A tryptophan on a helix rich in arginine and lysine sits in the middle of this site on the ChrB N-terminal domain-containing protein from Chloroflexota. Beside it lie short strands and a set of highly charged helices.

The target's sequence is MDWLLFTYWLPAEPSRKRVFVWRQLKKLGALSMEGAGWLIPNAEPFAMKIKDIYKSVEELEGTANLYSVSDFSEAQEQRAIQRFQHERDREYAEIIKECHKMLRHMERERQHQEFNFEEVQELEGDLEKINRWLAEARERDFWDVATREEVEELIREAETGLAAFTQETFERMQNLEPENGKDTDIDNIERRN

The starting design, an 84-residue minibinder, is MDFDRAEVYEEIKDMSPLQIRDKFEDFMEEEEDMIEDAAEDMLIQSGGDLNEDDLQFLRDVVEEAEEELGDFAEVAEEVLEEQQ

The two are predicted to dock like this:
């Protein structure tokens, strides 16, 4: 397959320009190469995004070079693909850890019968973070590594669990007795067993 | 780079103090991962033989991370004061 090799130079001062461009390359999922190069697939959306980074280097008064590379040895190409896939697997593994952490959190709250809106809000935040991380990792996942399917399965499990936890919380709020005649609850509490 | 004061404010303005603490911890972990990535990239690009320019780049990454953590803390203080 075809590849792009990107190199750039920026003045040492101000130093934040180099960090800025480097962060863009990491966000794209570009691979560091020995000899100060960066490697990406010559395919969309990567090809468009690296051209944007190229323009950014020029706007920052640096020099950038972008080369098409079509004659990778079979071994060279396989190593590059494996590195791209490995980086995605690392990112997905972190997401998997967060999913399991969230699932364990919900299970503890269920066991302790601690159903309240503060816990719902915390769990919603956890799921939002997990979904954001997945979306970002997917943008870089050119080869669509198999680990993504495990992540999505765990996210569905987390979503299902959160929906059930949220519903139970609402039901418990509806079961509270309004003994003082105050109507400060969002549910209509009826006589309970 | 990814730090935007207004975006952080909008994200945390309605959070409880506990949620803000948890968000700060998440942000710290993200910055630590970025520093590790920078070190790894410099080792790869240098072939394991970091020069002064590579070391200065790493210092710049750390310095920027420290500045962003401080900026996050300032936004969090503003939000917590508004909640009183």
């Amino acid at each position: 397959m075809d590849w792009l090799l990107f190199t750039y130079w920026l003045p040492a001062e101000p130093s934040r320009k180099r960090v800025f461009v480097w962060r863009q390359l990491k966000k794209l999922g570009a691979l560091s190469m020995e000899g100060a190069g960066w490697l990406i697939p010559n395919a969309e959306p990567f090809a468009m995004k690296i051209k944007d980074i190229y323009k950014s280097v020029e706007e920052l008064e640096g020099t950038a070079n972008l080369y098409s590379v079509s004659d990778f040895s079979e071994a060279q190409e396989q190593r590059a693909i494996q590195r791209f896939q490995h980086e995605r697997d690392r990112e997905y593994a972190e997401i998997i850890k967060e999913c399991h952490k969230m699932l364990r959190h919900m299970e503890r709250e269920r066991q302790h019968q601690e159903f309240n809106f503060e816990e719902v809000q915390e769990l919603e935040g956890d799921l939002e973070k997990i979904n954001r991380w997945l979306a970002e990792a997917r943008e870089r996942d050119f080869w669509d590594v198999a680990t993504r399917e495990e992540v999505e399965e765990l996210i569905r499990e987390a979503e299902t669990g959160l929906a059930a936890f949220t519903q139970e919380t609402f039901e418990r709020m509806q079961n509270l007795e309004p003994e003082n005649g105050k109507d400060t609850d969002i549910d209509n509490i009826e006589r309970r067993n | 780079m990814d730090f935007d004061r207004a975006e952080v404010y909008e994200e945390i303005k309605d959070m409880s103090p506990l949620q803000i603490r948890d968000k700060f911890e998440d942000f710290m972990e993200e910055e630590e991962d970025m520093i590790e990535d920078a070190a790894e990239d410099m080792l790869i690009q240098s072939g394991g033989d970091l020069n002064e320019d590579d070391l200065q780049f790493l210092r710049d990454v750390v310095e920027e991370a420290e500045e962003e953590l401080g900026d996050f803390a300032e936004v969090a203080e503003e939000v917590l004061e508004e909640q009183q």

Every structure and every verdict on binding here comes from computation, not measurement.

At the start, the binder's second helix lays Met34, Asp37, Ala38 and Asp41 around that tryptophan, target Trp22, and reaches the strands with Ile44 and Gln45. Its third helix places Phe57 against target Arg18, Val19 and Trp22. Each mutant is built on and compared with the incumbent, the best design so far.

What does D26Y+F57V do? It is predicted to destabilize the complex severely, and no reliable pose emerges. Binder Asp26, in the second helix, gives up a salt bridge to target Lys129, while valine probably cannot fill the space Phe57 occupies against target Arg18, Val19 and Trp22. Either loss could be responsible.

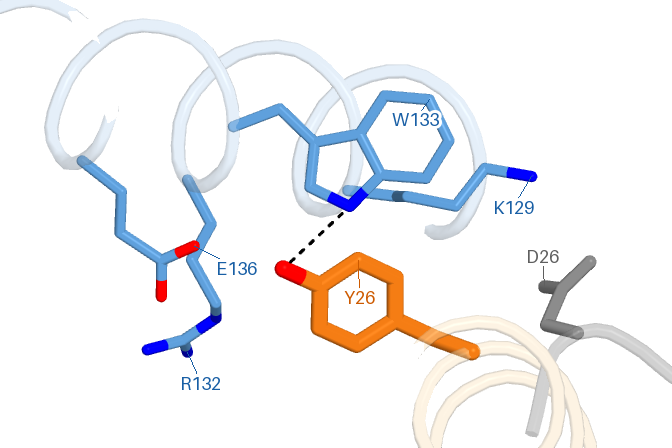
D26Y is shown with the old side chain in gray, the new one in orange, and target Lys129, Arg132, Trp133 and Glu136 in blue. These views use one predicted model apiece and draw its polar contacts as dashes; the discussion ignores those that don't recur across predictions.

How does D2Y+A38V+D41E+Q56E fare? The calculation strongly disfavors it and cannot place the binder with confidence. In the incumbent, Asp41 hydrogen-bonds to target Trp22 and Ser32 and pairs with Lys26, while binder Ala38 rests on Trp22. Glutamate keeps the charge but may overshoot those partners, and valine may crowd the ring. Binder Asp2 and Gln56 have little contact to lose.

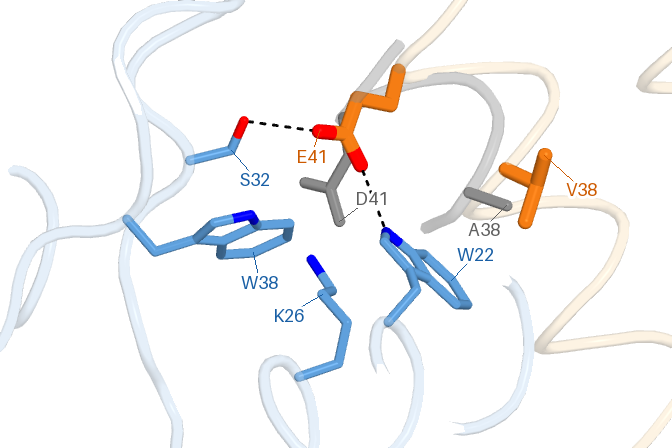
D41E and A38V appear with target Trp22, Lys26, Ser32 and Trp38.

Where does D26N+E31T+E40K+F57R land? It comes out far behind in the prediction, without a dependable pose. The replaced second-helix acids form salt bridges with target Lys129, Arg23 and Arg90 in the incumbent. Removing them while putting a positive charge near target Arg18 plausibly suits this basic surface poorly.

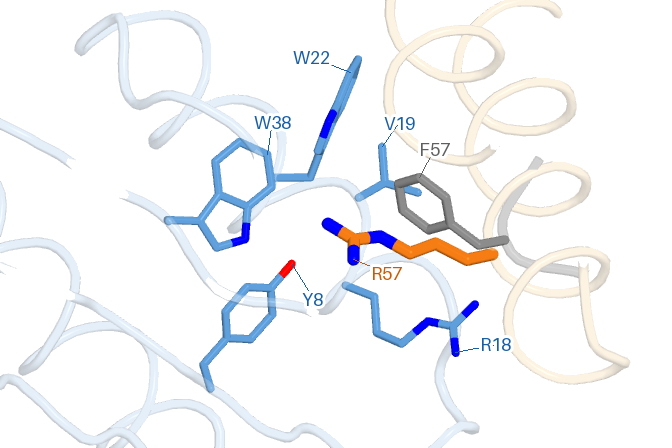
F57R is laid onto the incumbent's pose beside target Tyr8, Arg18, Val19, Trp22 and Trp38.

What follows from E30Q+E40N+D41Q+Q45L, all in the second helix? A large destabilization is predicted, and the binder's placement becomes uncertain. Neutral amides cannot keep the salt bridges to target Arg132, Arg90 and Lys26. Leucine also lacks the amide with which binder Gln45 hydrogen-bonds to the backbone of target Gly37, though these effects cannot be separated.

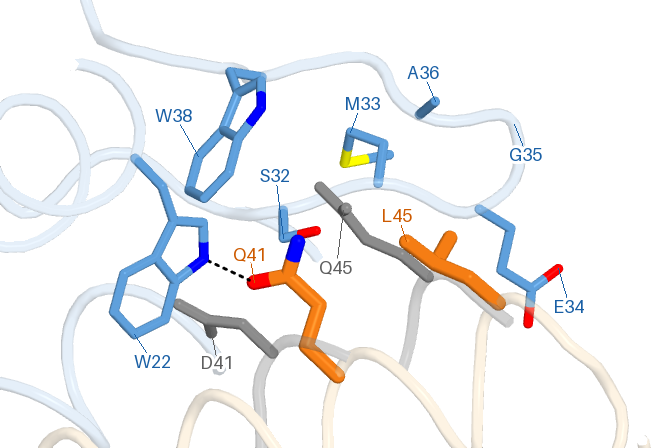
D41Q and Q45L are drawn with target Trp22, Trp38 and the stretch from Ser32 to Ala36.

How does M1Q+D37Y compare? It draws level in the prediction, so the incumbent stays. Binder Tyr37 lies against target Trp22 and Lys26 just as the aspartate does, suggesting room for a larger residue there. At the binder's N-terminus, glutamine only grazes target Phe20, where methionine packs, and binder Glu68 loses its salt bridge to target Arg23.

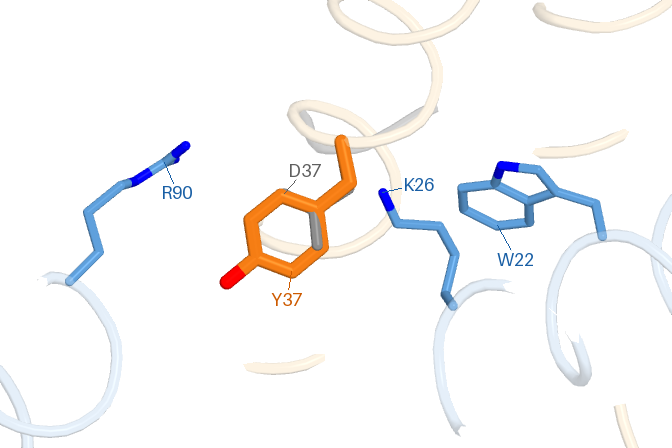
D37Y is shown with target Trp22, Lys26 and Arg90.

What happens with Q45W+D53M+D60P+E64R? This mutant is heavily disfavored by the calculation and has no trustworthy pose. Tryptophan may be too bulky for the place Gln45 holds against the target's strands. In the third helix, the mutations replace residues touching target Arg18, Ser15 and Val19. Proline could also distort that helix, and arginine would face an already positive surface.

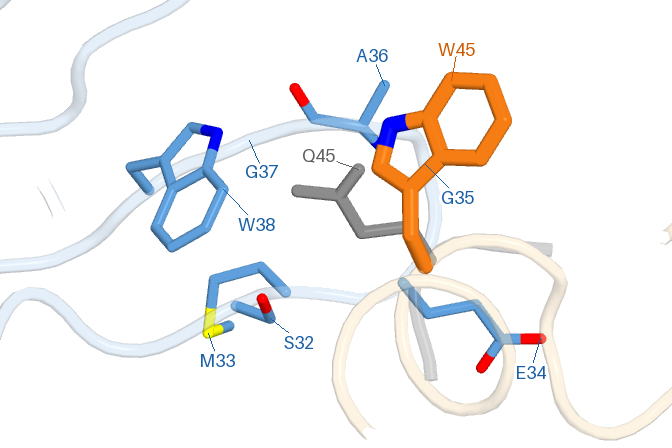
Q45W is overlaid on the incumbent's pose, with target residues Ser32 through Trp38.

What about A38L+F57Q? It falls far behind in the prediction. Binder Leu38 still touches target Trp22, but Gln57 engages only Arg18, gaining a hydrogen bond there while abandoning Val19 and Trp22. Binder Asp41 also loses its hydrogen bond to target Ser32. A polar contact seems a poor substitute for aromatic packing, although the larger leucine may share the blame.

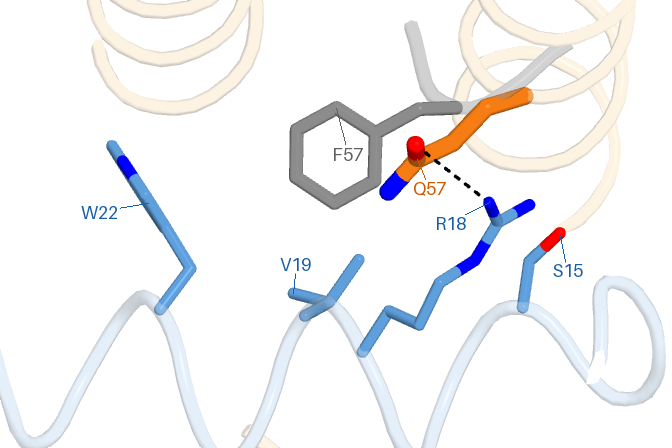
F57Q appears with target Ser15, Arg18, Val19 and Trp22.

How does the complex respond to D22N+M34Y+D37A+E40H? It is predicted to be much less stable, and the binder shifts. Its Tyr34 keeps methionine's contact with target Arg23 but not Trp22, Ala37 leaves Trp22 and Lys26, and His40 drops the salt bridge to Arg90. Binder Asp41 slips away from target Ser32 too. Any relief from removing binder Asp22's charge near target Glu122 is apparently outweighed.

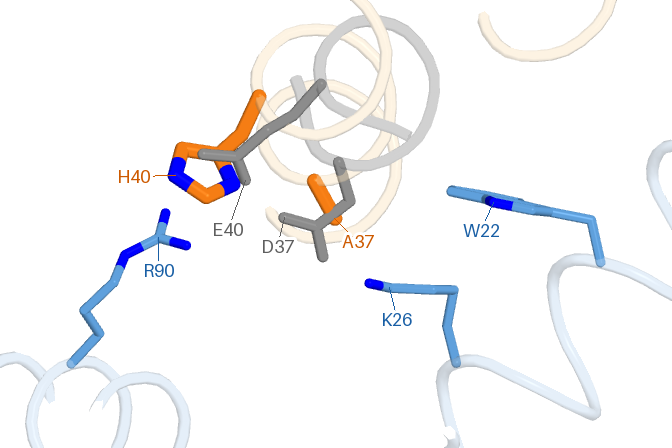
E40H and D37A are drawn with target Trp22, Lys26 and Arg90.

What is the effect of M15F+Q19H? The pair is predicted to stabilize the complex, and this mutant becomes the incumbent. In a binder loop, Phe15 packs against target Glu122, whereas methionine has no steady partner. In the second helix, His19 trades glutamine's contact with target Gln121 for packing against Glu122 and a hydrogen bond to Asp126. Binder Lys23 also pairs with Asp126. Fuller engagement of this acidic patch probably explains the gain, though neither mutation is tested alone.

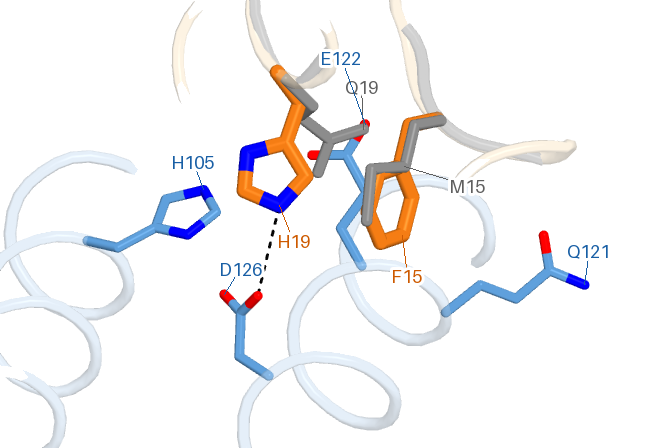
Q19H and M15F are shown with the old binder laid onto the new pose, near target His105, Gln121, Glu122 and Asp126.

How does M1G+H19R+D54N+E64I measure up? The calculation finds little difference, and the mutations are not kept. Binder Ile64 exchanges glutamate's salt bridge to target Arg23 for packing against Arg16 and Val19. Meanwhile, binder Arg19 loses histidine's hold on target Glu122 and Asp126, and binder Phe15 and Lys23 let go of the same patch. Gly1 drops a backbone hydrogen bond to target Arg23, and position 54 hardly participates. Gains and losses may cancel.

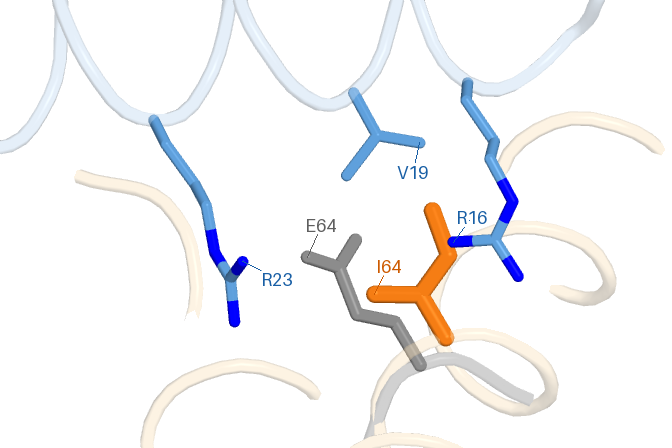
E64I appears with target Arg16, Val19 and Arg23.

What comes of F3W+D26K+A38I+E68W? It is sharply disfavored by the calculation, which settles on no convincing pose. In this incumbent, Asp26 pairs with target Lys101 and Glu68 with target Arg23, while Phe3 has no steady contact. The mutant removes both acids and puts a branched side chain beside target Trp22, and any of these changes could be costly.

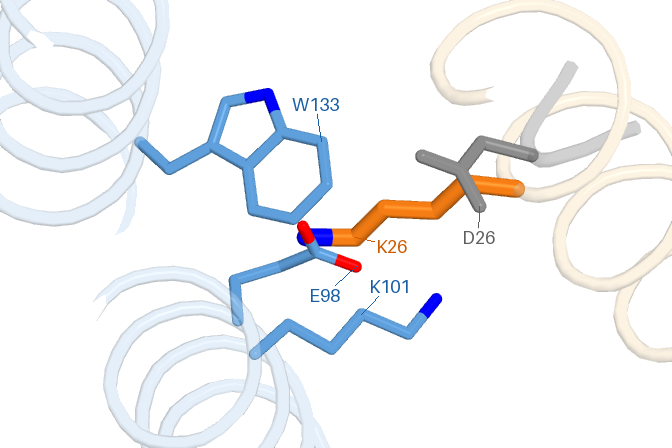
D26K is laid onto the incumbent's pose with target Glu98, Lys101 and Trp133.

Where does H19T+Q45V stand? Predicted stability is essentially unchanged, and the incumbent remains. Binder Thr19 still touches target Glu122 but makes no hydrogen bond to Asp126. Binder Val45 loses glutamine's hydrogen bond to target Gly37, yet packs against the strands and keeps the backbone bond to Gly35, which binder Ile44 now bonds to as well. Fit and backbone pairing may matter more here than the amide.

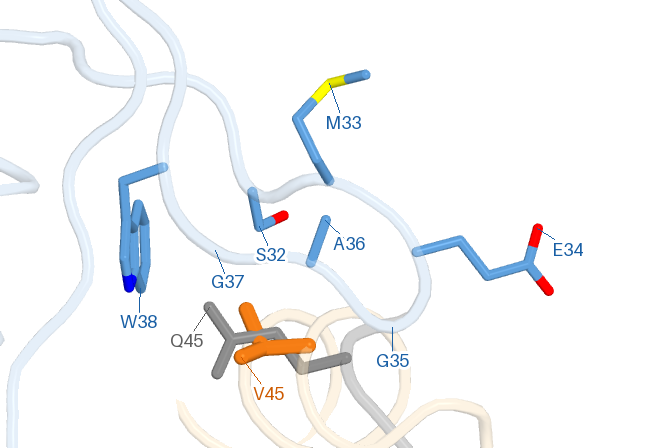
Q45V is drawn with target residues Ser32 through Trp38.

And D14N+D26H? It roughly ties in the prediction and is not carried forward. Binder His26 gives up the salt bridge to target Lys101, but hydrogen-bonds to Glu98, a like-charged neighbor of the aspartate, and leans on Trp133. An acid thus seems dispensable at position 26. In the binder's loop, Asn14 only brushes the target, much as Asp14 does.

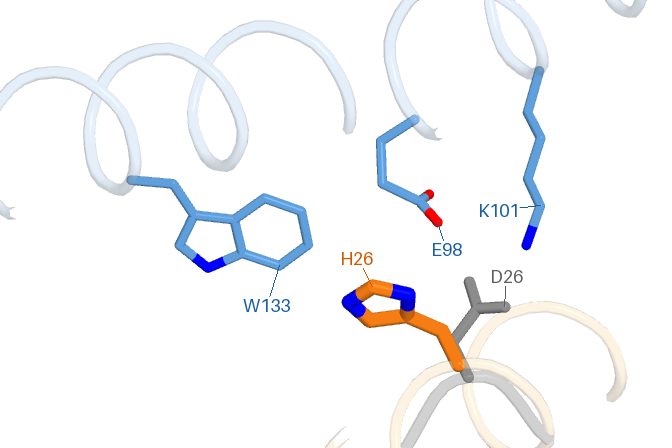
D26H is shown with target Glu98, Lys101 and Trp133.

How does D2F+E29D+A38L+E68Y turn out? It comes out behind in the prediction. Binder Phe2 and Tyr68 find no lasting partners, whereas Asp2 pairs with target Arg23 and Lys27, and Glu68 with Arg23. Position 29 is marginal either way. Leu38 maintains contact with target Trp22, but binder Asp41 again loses a hydrogen bond to target Ser32, now making one through backbone instead. Lost charge pairs and crowding are both plausible causes.

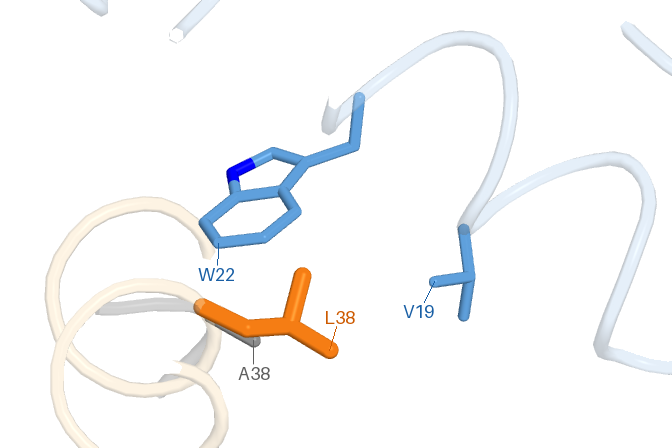
A38L appears with target Val19 and Trp22.

What does M1G+D2E+M28Q+E64V bring? It is favored by the calculation and becomes the incumbent. Binder Val64 packs against target Arg16 and Val19 in place of glutamate's salt bridge to Arg23, which binder Glu31 now pairs with. Glu2 moves from target Arg23 and Lys27 to Phe20, Gly1 loses the backbone bond to Arg23, and position 28 stays out of contact. Nonpolar packing at position 64 may help, with the similar isoleucine perhaps offset earlier by losses at the acidic patch, but no mutation is isolated.

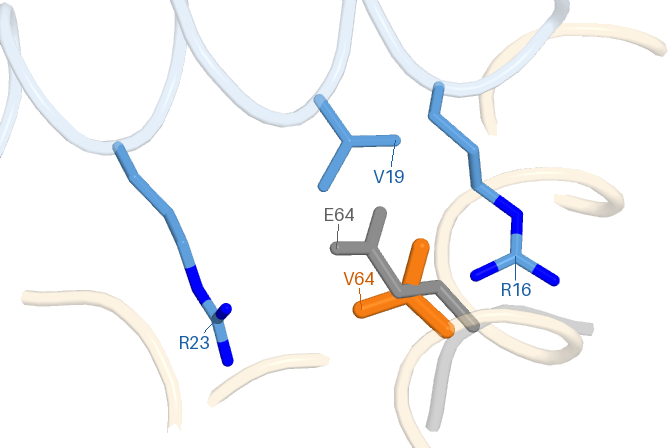
E64V is drawn with target Arg16, Val19 and Arg23.

What results from D14N+E32R? It is predicted to destabilize the complex greatly, leaving no credible pose. The contacts do not explain this, since binder Asp14 only skims target Glu118 and Gln121, and Glu32, in the second helix, has no steady partner. D14N also appears in a neutral mutant, so suspicion falls on E32R, perhaps through its effect on the binder's fold or overall charge.

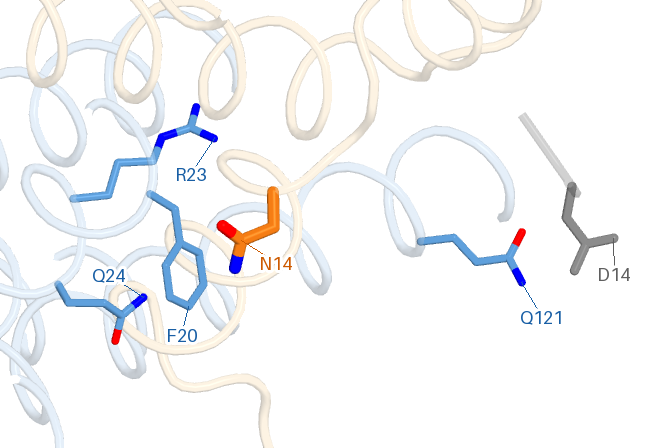
D14N is overlaid on the incumbent's pose, with target Phe20, Arg23, Gln24 and Gln121.

The best design overall carries M1G+D2E+M15F+Q19H+M28Q+E64V and comes out ahead of the start in the prediction, with a confidently modelled interface. Its sequence is GEFDRAEVYEEIKDFSPLHIRDKFEDFQEEEEDMIEDAAEDMLIQSGGDLNEDDLQFLRDVVEVAEEELGDFAEVAEEVLEEQQ

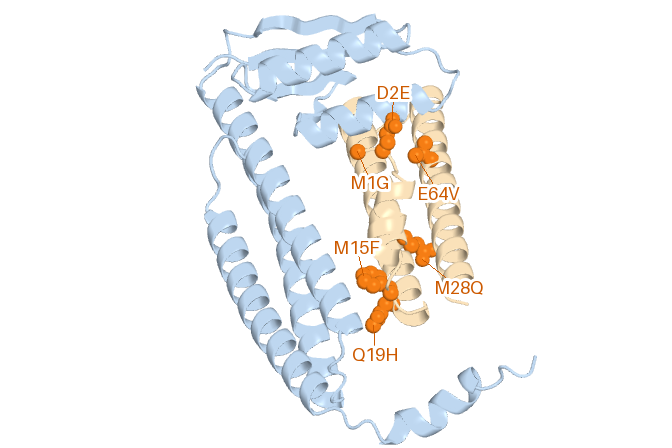
The whole final complex is shown with the target in pale blue, the binder in pale orange, and side chains that differ from the start as orange spheres.

The predictions favor a binder that fits closely around target Trp22, with methionine at position 34, a small alanine at 38, an aromatic phenylalanine at 57, and an aspartate at 41 that also reaches target Lys26 and Ser32. Around this core, they favor binder acids at 31, 40 and 68 facing target Arg23 and Arg90, and at 63 and 67 facing Arg16. At the edges, binder Phe15, His19 and Lys23 suit the target's acidic patch of Glu118, Glu122 and Asp126, and a small nonpolar residue at 64 suits target Arg16 and Val19. Tyrosine at 37, valine at 45 and histidine at 26 appear tolerated.

Because the mutations come in groups, these preferences are inferences. On that footing, the predictions argue against enlarging binder Ala38, replacing Asp41 or Phe57, putting proline in the third helix, and removing several acids or adding positive charge opposite the target's basic helix.